Client: The target is a type II toxin-antitoxin system RelE/ParE family toxin from Bacteroidota: MKPKFEVVFLKQAIDFMASLDSKTKKKVYYNIDKAKLENDPKLFKKLSGEIWEFRTKYNGLQYRLLAFWDKTDKSETLVLSTHGIVKKTDKIPKADIEKATKIRAEYFDQKD

The starting antibody Fv is: VH: QITLKESGPTLVKPTQTLTLTCTFSGFSLSEPGVEVSWIRQPPGKALEWLASILGMFMKFYNPSLKSRLTVTKDTSKNQVVLTMTNMDPVDTATYYCARTDDNYFAYWGQGTLVTVSS VL: DIQMTQSPSSLSTSVGDRVTITCRASQDIRNNLAWYQQKPGKAPKLLIYDATNLASGVASRFSGSGSGTDFTFTISSLQPEDVATYFCQQGKDFPYTFGQGTKLEIK

Here is the predicted structure of the unmutated complex.
Amino acid sequence: MKPKFEVVFLKQAIDFMASLDSKTKKKVYYNIDKAKLENDPKLFKKLSGEIWEFRTKYNGLQYRLLAFWDKTDKSETLVLSTHGIVKKTDKIPKADIEKATKIRAEYFDQKD
Amino acid sequence: QITLKESGPTLVKPTQTLTLTCTFSGFSLSEPGVEVSWIRQPPGKALEWLASILGMFMKFYNPSLKSRLTVTKDTSKNQVVLTMTNMDPVDTATYYCARTDDNYFAYWGQGTLVTVSS
Amino acid sequence: DIQMTQSPSSLSTSVGDRVTITCRASQDIRNNLAWYQQKPGKAPKLLIYDATNLASGVASRFSGSGSGTDFTFTISSLQPEDVATYFCQQGKDFPYTFGQGTKLEIK
Repeated sequence: MKPKFEVVFLKQAIDFMASLDSKTKKKVYYNIDKAKLENDPKLFKKLSGEIWEFRTKYNGLQYRLLAFWDKTDKSETLVLSTHGIVKKTDKIPKADIEKATKIRAEYFDQKD
Repeated sequence: QITLKESGPTLVKPTQTLTLTCTFSGFSLSEPGVEVSWIRQPPGKALEWLASILGMFMKFYNPSLKSRLTVTKDTSKNQVVLTMTNMDPVDTATYYCARTDDNYFAYWGQGTLVTVSS
Repeated sequence: DIQMTQSPSSLSTSVGDRVTITCRASQDIRNNLAWYQQKPGKAPKLLIYDATNLASGVASRFSGSGSGTDFTFTISSLQPEDVATYFCQQGKDFPYTFGQGTKLEIK
């Protein structure tokens, strides 16, 4: 089975994942793996502009990893996660979308 | 019926690389939620978790051994492989593979004793 | 790493007796604790998960209790086939860690 994309966790996303206990961390990774194999907006959905989100509901909380595509390499398609947030509600703060957008701009500026 | 079986060498010399294979029946490694772990037990000592592989791509390693461990899976053969580099006599142990349900080890292989000696 | 400390390290008692083994975690693990039985030359067998739940096919004389940092494993009436070493394991955080074990023998 071949994934539709590979996922790269940027610094703040790495830190977010490291903060989760084992059950929560596994649930988030399980849903990301499913999103690589299936088109399911419950798992991976466009949020705003160029920013997408991985979505996990677990034990009454919502875990969101903001992300963006890098399709510039013909040999592989990447999704890069900028950072994660924990929510009780469905809405993503505008500040987090702006943060992910800035990280995306920096990523592409440093990439030749 | 779920079964797991470890295979590989029973004697390894210091500095060599150990490769162990876990073969499964009764479930498929291709499913996203399937997790398999490696655990070892030195003679007369506590169990030590080594590594886990979850779904297609997620790997977790014991930080104290991470530089020496690689876990991979071959879904076509329903196998998981553990590689451990630079073996030392203190690594002598029975090595188990197990299916991990949530955060506990529900199904275990029989174990294989690996002796590291000159 | 979360350290798991078991007590006692060994125990010798009579058939029909109540057996109590304790496990202490170095930090709060909520209910993320399992108990295993291991007989000589055999792989561990899961008895209790999430601190209190019996695994499938496990006799009702086995039970677990506790949360947070202090956990107890109980055999209500010891049977001859219960001679084994018993281990706790925390599953809250990686690396998963085990207690050093309690060797149970019959007088």

Consultant: Every structure and outcome here is a computed prediction, unconfirmed by experiment.

Client: Numbering each chain sequentially, does phenylalanine in place of VL Tyr96 reduce affinity?

Consultant: Yes, predicted affinity decreases. This CDR-L3 tyrosine hydrogen-bonds to target Ser22 and Lys26. The mutant cannot be placed reliably on the target, plausibly because phenylalanine lacks the hydroxyl for those bonds.

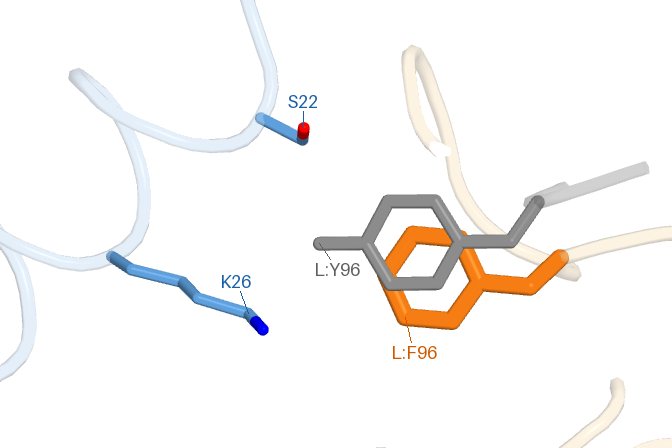
VL Tyr96 (gray) and its phenylalanine replacement (orange), with target Ser22 and Lys26 (blue). Throughout, dashed lines are the polar contacts of just the one model drawn; a bond that most other predictions lack is treated as absent in the text.

Client: Does asparagine in place of VH Asp102 strengthen, weaken or preserve binding?

Consultant: Weakens it, by this estimate, leaving the pose uncertain. Asp102 in CDR-H3 bonds to target Lys26 through its backbone, which asparagine shares, so the cause may instead be lost negative charge near the target's lysines.

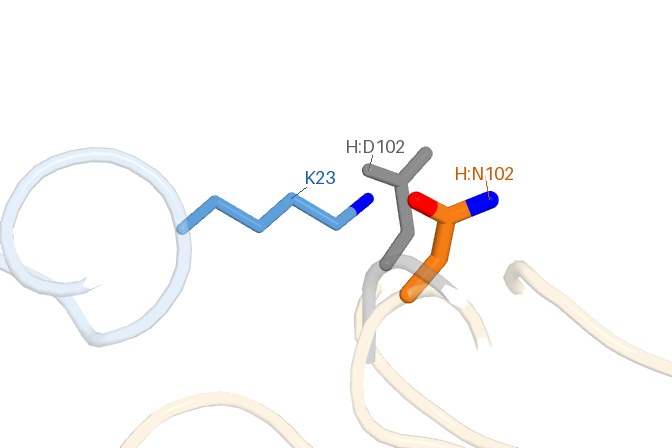
Asparagine in place of VH Asp102, beside target Lys23.

Client: Do glutamate in place of VH Gly33 and leucine in place of VL Tyr96 weaken or strengthen the grip?

Consultant: They weaken the modelled grip. Gly33 in CDR-H1 only grazes target Tyr30, while leucine cannot reproduce Tyr96's hydrogen bonds. No dependable pose emerges, and either substitution could be responsible.

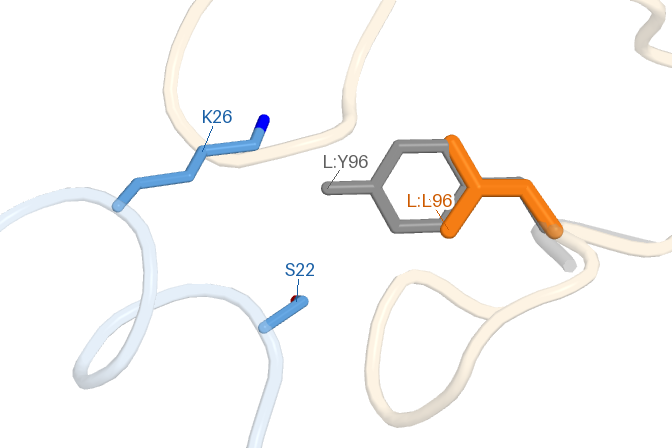
Leucine in place of VL Tyr96, overlaid on the reference pose near target Ser22 and Lys26.

Client: How do leucine in place of VH Pro32 and phenylalanine in place of VL Asn32 change binding?

Consultant: They erode predicted binding. Pro32 in CDR-H1 rests against target Tyr30, and Asn32 in CDR-L1 just brushes target Lys23. With the mutant's placement unresolved, the contacts cannot say why.

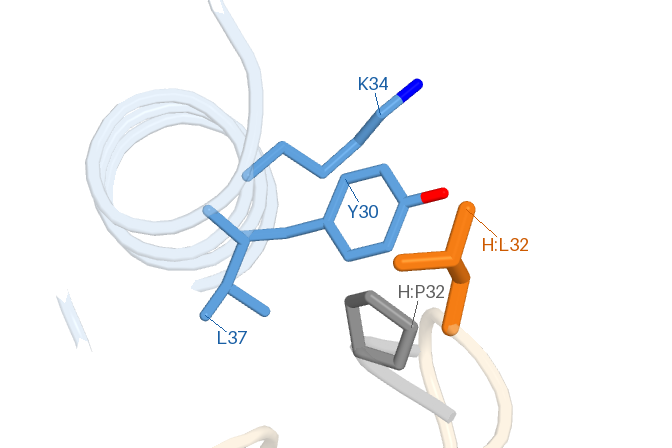
Leucine in place of VH Pro32, overlaid on the reference pose near target Tyr30, Lys34 and Leu37.

Client: Would asparagine in place of VH Phe57 help or hurt?

Consultant: Neither, really, in the prediction, so the reference stays the starting design. The CDR-H2 ring lies against target Pro3, Asp33 and Lys36, whereas asparagine finds no lasting contact. That packing appears dispensable here.

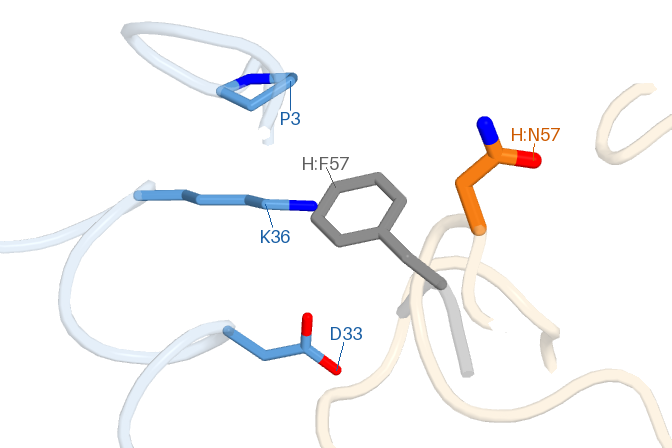
Asparagine in place of VH Phe57, with target Pro3, Asp33 and Lys36.

Client: Are tyrosines in place of VH Leu54 and VL Lys92 bad news for binding?

Consultant: No, they are predicted good news, and this becomes the reference. Leu54 in CDR-H2 touches target Lys26; tyrosine keeps that contact, hydrogen-bonds to that lysine's backbone and reaches target Tyr29. In CDR-L3, Tyr92 repeats the old contacts with target Asp21 and Ser22. Tyr54 looks the likelier contributor, but neither substitution is isolated.

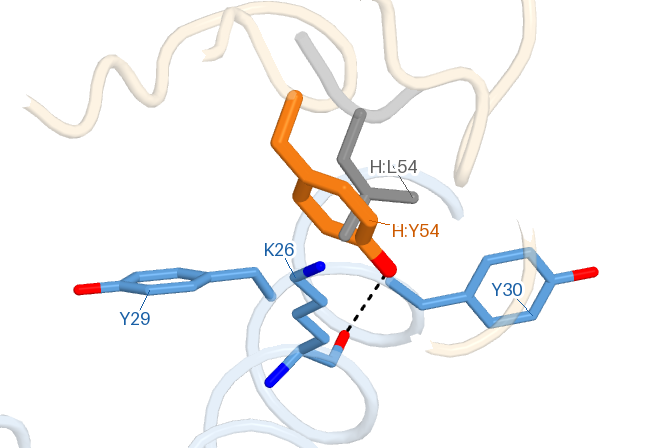
Tyrosine in place of VH Leu54, with target Lys26, Tyr29 and Tyr30.

Client: Does threonine in place of VL Tyr96 reduce affinity?

Consultant: Yes, predicted affinity falls sharply, with no trustworthy pose. Threonine has a hydroxyl, but is probably too short to meet target Ser22 and bond to target Lys26 as tyrosine does.

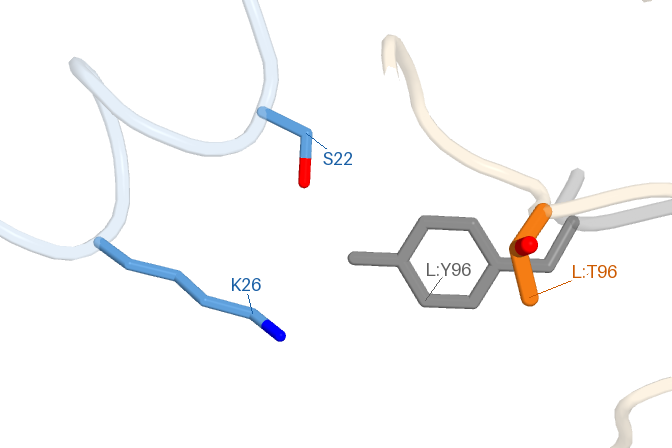
Threonine in place of VL Tyr96, with target Ser22 and Lys26.

Client: What is your estimate for leucine in place of VH Met56 with valine in place of VH Met58?

Consultant: Binding strengthens, by this estimate, and both join the reference. In CDR-H2, position 56 still touches target Asp33 and Leu37, keeping its backbone bond to the aspartate, and position 58 still meets target Tyr29. These unchanged contacts leave the gain unexplained.

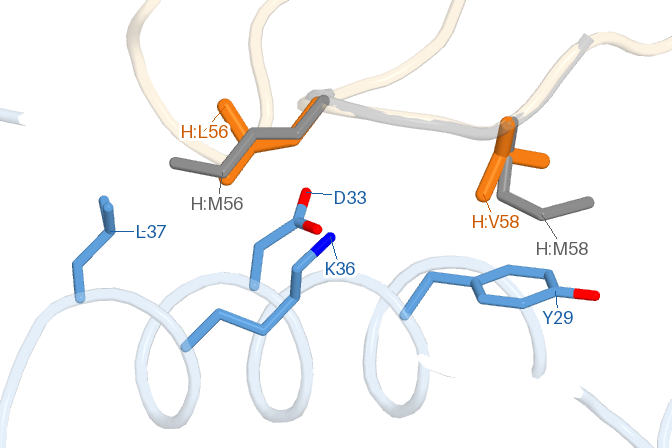
Leucine and valine in place of VH Met56 and Met58, with target Tyr29, Asp33, Lys36 and Leu37.

Client: Do proline in place of VH Gly33 and arginine in place of VH Tyr54 loosen or tighten the grip?

Consultant: They loosen the modelled grip greatly, and no clear pose remains. Arginine replaces a ring lying against target Lys26 and Tyr29 with positive charge near lysines, while proline may distort CDR-H1. Either could do the damage.

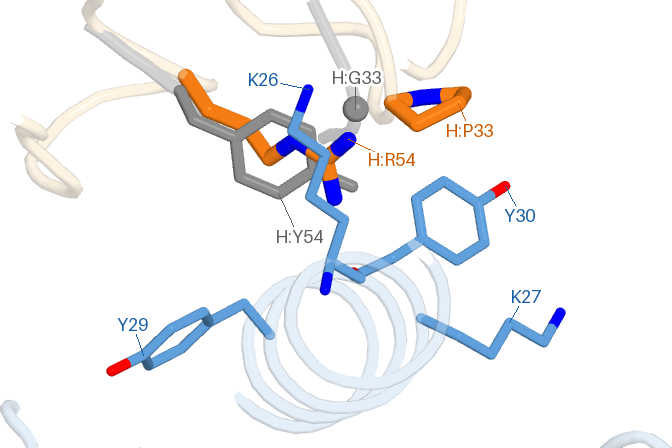
Proline and arginine in place of VH Gly33 and Tyr54, overlaid on the reference pose near target Lys26, Lys27, Tyr29 and Tyr30.

Client: Briefly, how does leucine in place of VH Pro32 alone change binding?

Consultant: It boosts predicted binding and is kept. Leucine retains proline's contacts with target Tyr30, Asp33 and Lys34 but loses Leu37, while VH Phe57 picks up target Pro3. A more flexible residue may settle better against the helix. This casts suspicion on VL Phe32 in the earlier pairing, although the background differs.

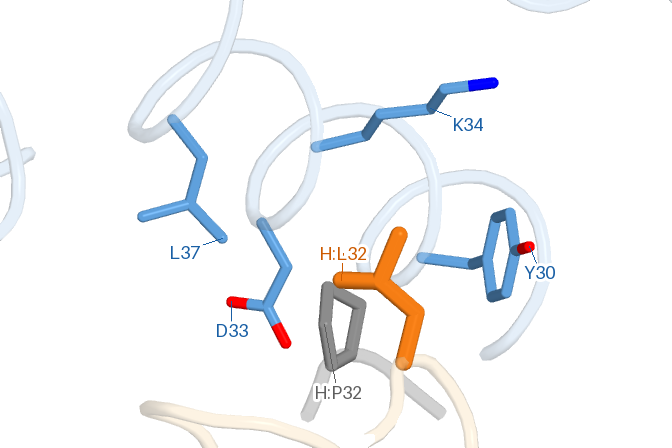
Leucine in place of VH Pro32, with target Tyr30, Asp33, Lys34 and Leu37.

Client: Would arginine in place of VH Tyr54 with glutamate in place of VH Asp102 help or hurt?

Consultant: Hurt badly, according to the prediction, with the pose unresolved. Tyr54 spans target Lys26, Tyr29 and Tyr30, whereas Asp102 hardly reaches target Lys23. Both arginine mutants fare poorly, implicating that substitution without isolating it.

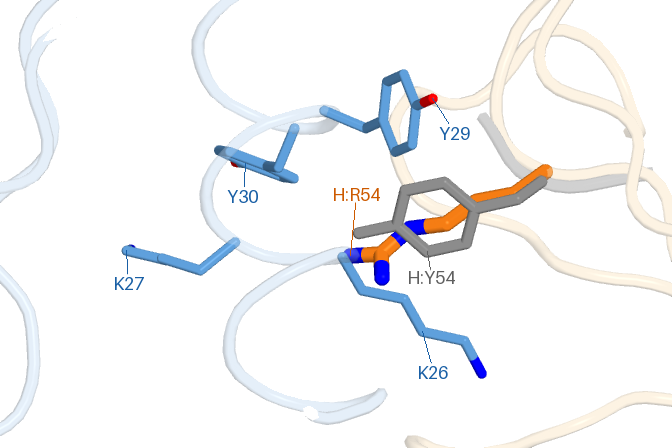
Arginine in place of VH Tyr54, overlaid on the reference pose near target Lys26, Lys27, Tyr29 and Tyr30.

Client: Is tyrosine in place of VL Phe94 bad news?

Consultant: Neither good nor bad, as computed, so phenylalanine stays. Either ring in CDR-L3 sits against target Ser22 and Lys25. New contacts elsewhere, including a salt bridge from VL Asp93 to target Lys25, bring no clear benefit.

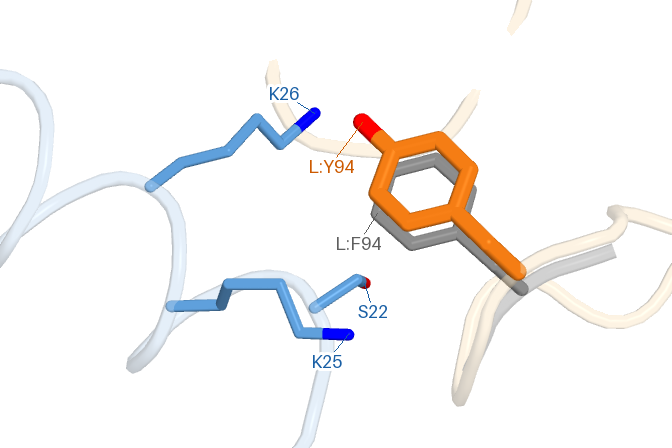
Tyrosine in place of VL Phe94, with target Ser22, Lys25 and Lys26.

Client: Do alanine in place of VH Glu35 and lysine in place of VH Leu56 reduce affinity?

Consultant: Yes, expected affinity drops steeply, and placement becomes unreliable. Alanine cannot form the CDR-H1 salt bridge to target Lys26, and lysine puts charge where leucine meets target Met1, Asp33 and Leu37. Both may contribute.

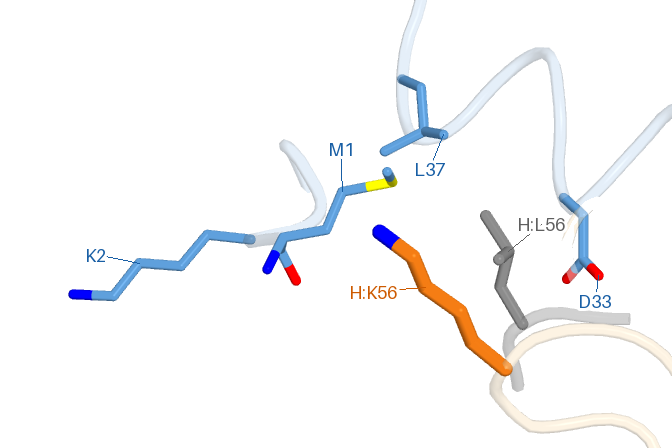
Lysine in place of VH Leu56, overlaid on the reference pose near target Met1, Lys2, Asp33 and Leu37.

Client: Do serine in place of VH Leu56 and aspartate in place of VL Asn31 strengthen, weaken or preserve binding?

Consultant: They weaken it, by this estimate. Serine trades leucine's packing for hydrogen bonds to target Asp33 and Lys36. Asn31 in CDR-L1 skims target Lys23, and aspartate makes no consistent contact. The new bonds may not repay the lost hydrophobic contact, though the substitutions' effects cannot be separated.

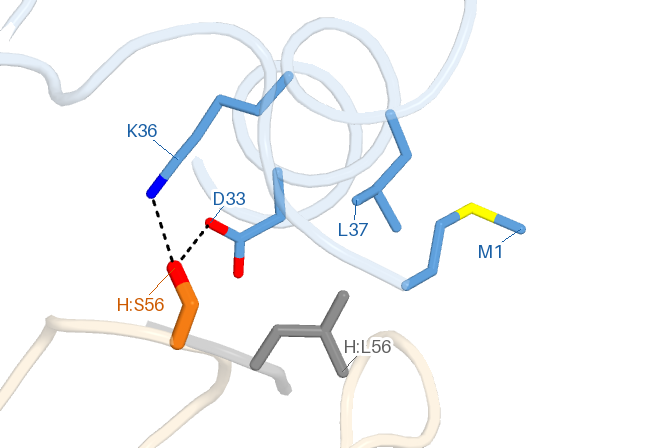
Serine in place of VH Leu56, with target Met1, Asp33, Lys36 and Leu37.

Client: Does aspartate in place of VH Glu35 weaken or strengthen the grip?

Consultant: It weakens the predicted grip severely, leaving no convincing pose. Aspartate keeps the charge but is one carbon shorter, suggesting that the salt bridge to target Lys26 needs glutamate's reach.

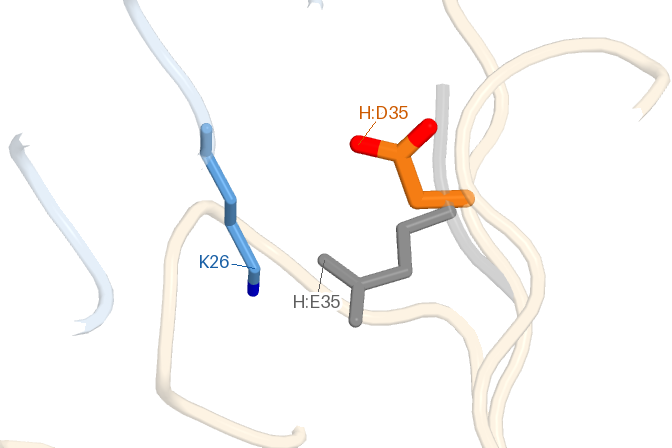
Aspartate in place of VH Glu35, overlaid on the reference pose near target Lys26.

Client: How do proline in place of VH Val58 and threonine in place of VL Tyr96 change binding?

Consultant: They erode modelled binding heavily. Proline still touches target Tyr29, but threonine loses tyrosine's contacts with target Ser22 and Lys26. Given its earlier effect alone, threonine could account for the drop.

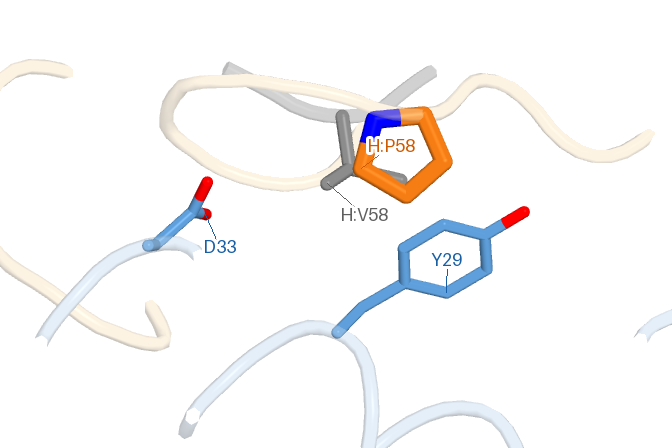
Proline in place of VH Val58, with target Tyr29 and Asp33.

Client: Would valine in place of VH Asn103 help or hurt?

Consultant: Help, by prediction, making this the reference. The CDR-H3 asparagine hydrogen-bonds to target Ser22 and Lys26; valine instead nestles against target Ser22 and Lys23. Neighbouring VH Asp102 gains a salt bridge to target Lys23, which together with the packing may outweigh the lost bonds.

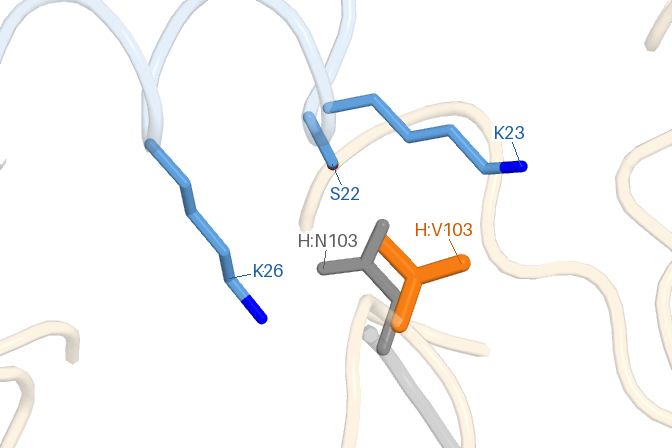
Valine in place of VH Asn103, with target Ser22, Lys23 and Lys26.

Client: On this reference, is tyrosine in place of VL Phe94 bad news?

Consultant: Yes, it is bad news for predicted binding. Tyrosine keeps the contacts with target Ser22 and Lys25 and adds a hydrogen bond to target Lys26, while VH Phe60 loses touch with that lysine. The contacts do not clearly explain why a previously neutral substitution now hurts.

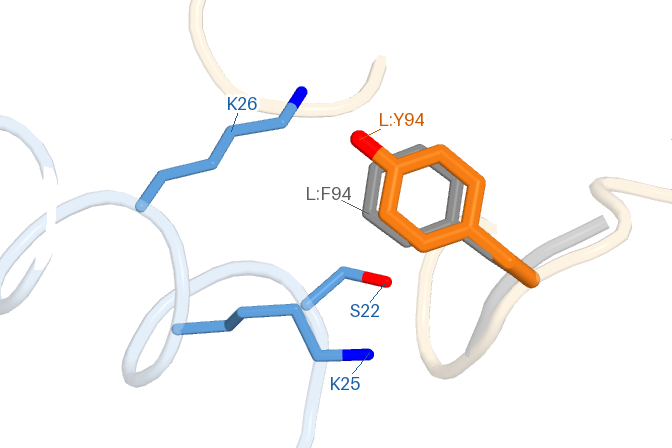
Tyrosine in place of VL Phe94, beside target Ser22, Lys25 and Lys26.

Client: Which design comes out best overall?

Consultant: The one carrying VH Leu32, Tyr54, Leu56, Val58 and Val103 with VL Tyr92. It is predicted to bind far better than the start, with a confidently modelled interface: VH: QITLKESGPTLVKPTQTLTLTCTFSGFSLSELGVEVSWIRQPPGKALEWLASIYGLFVKFYNPSLKSRLTVTKDTSKNQVVLTMTNMDPVDTATYYCARTDDVYFAYWGQGTLVTVSS VL: DIQMTQSPSSLSTSVGDRVTITCRASQDIRNNLAWYQQKPGKAPKLLIYDATNLASGVASRFSGSGSGTDFTFTISSLQPEDVATYFCQQGYDFPYTFGQGTKLEIK

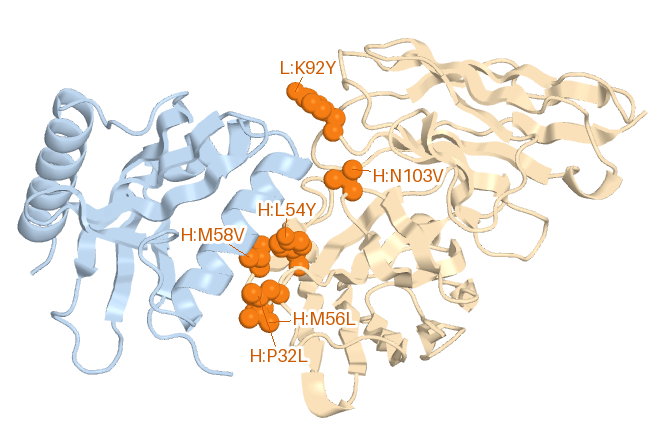
The final complex, with the target pale blue, the binder pale orange and side chains that differ from the start as orange spheres.

Client: What does this target want from a binder?

Consultant: The predictions favor surrounding target Lys26 with side chains long enough to bond to it: glutamate at VH 35 and tyrosines at VL 96 and VH 54. They favor aspartate at VH 102 beside target Lys23, and aliphatic packing along the helix, with leucines at VH 32 and 56 and valines at VH 58 and 103, though 56 and 58 improve as a pair and 54 alongside VL Tyr92. The ring at VH 57 seems less important.

They disfavor shortening VH Glu35, neutralizing VH Asp102, replacing VL Tyr96 or adding a hydroxyl to VL Phe94. Paired substitutions also caution against arginine at VH 54 and polar or charged residues at VH 56. An extra hydrogen bond alone does not guarantee better predicted binding.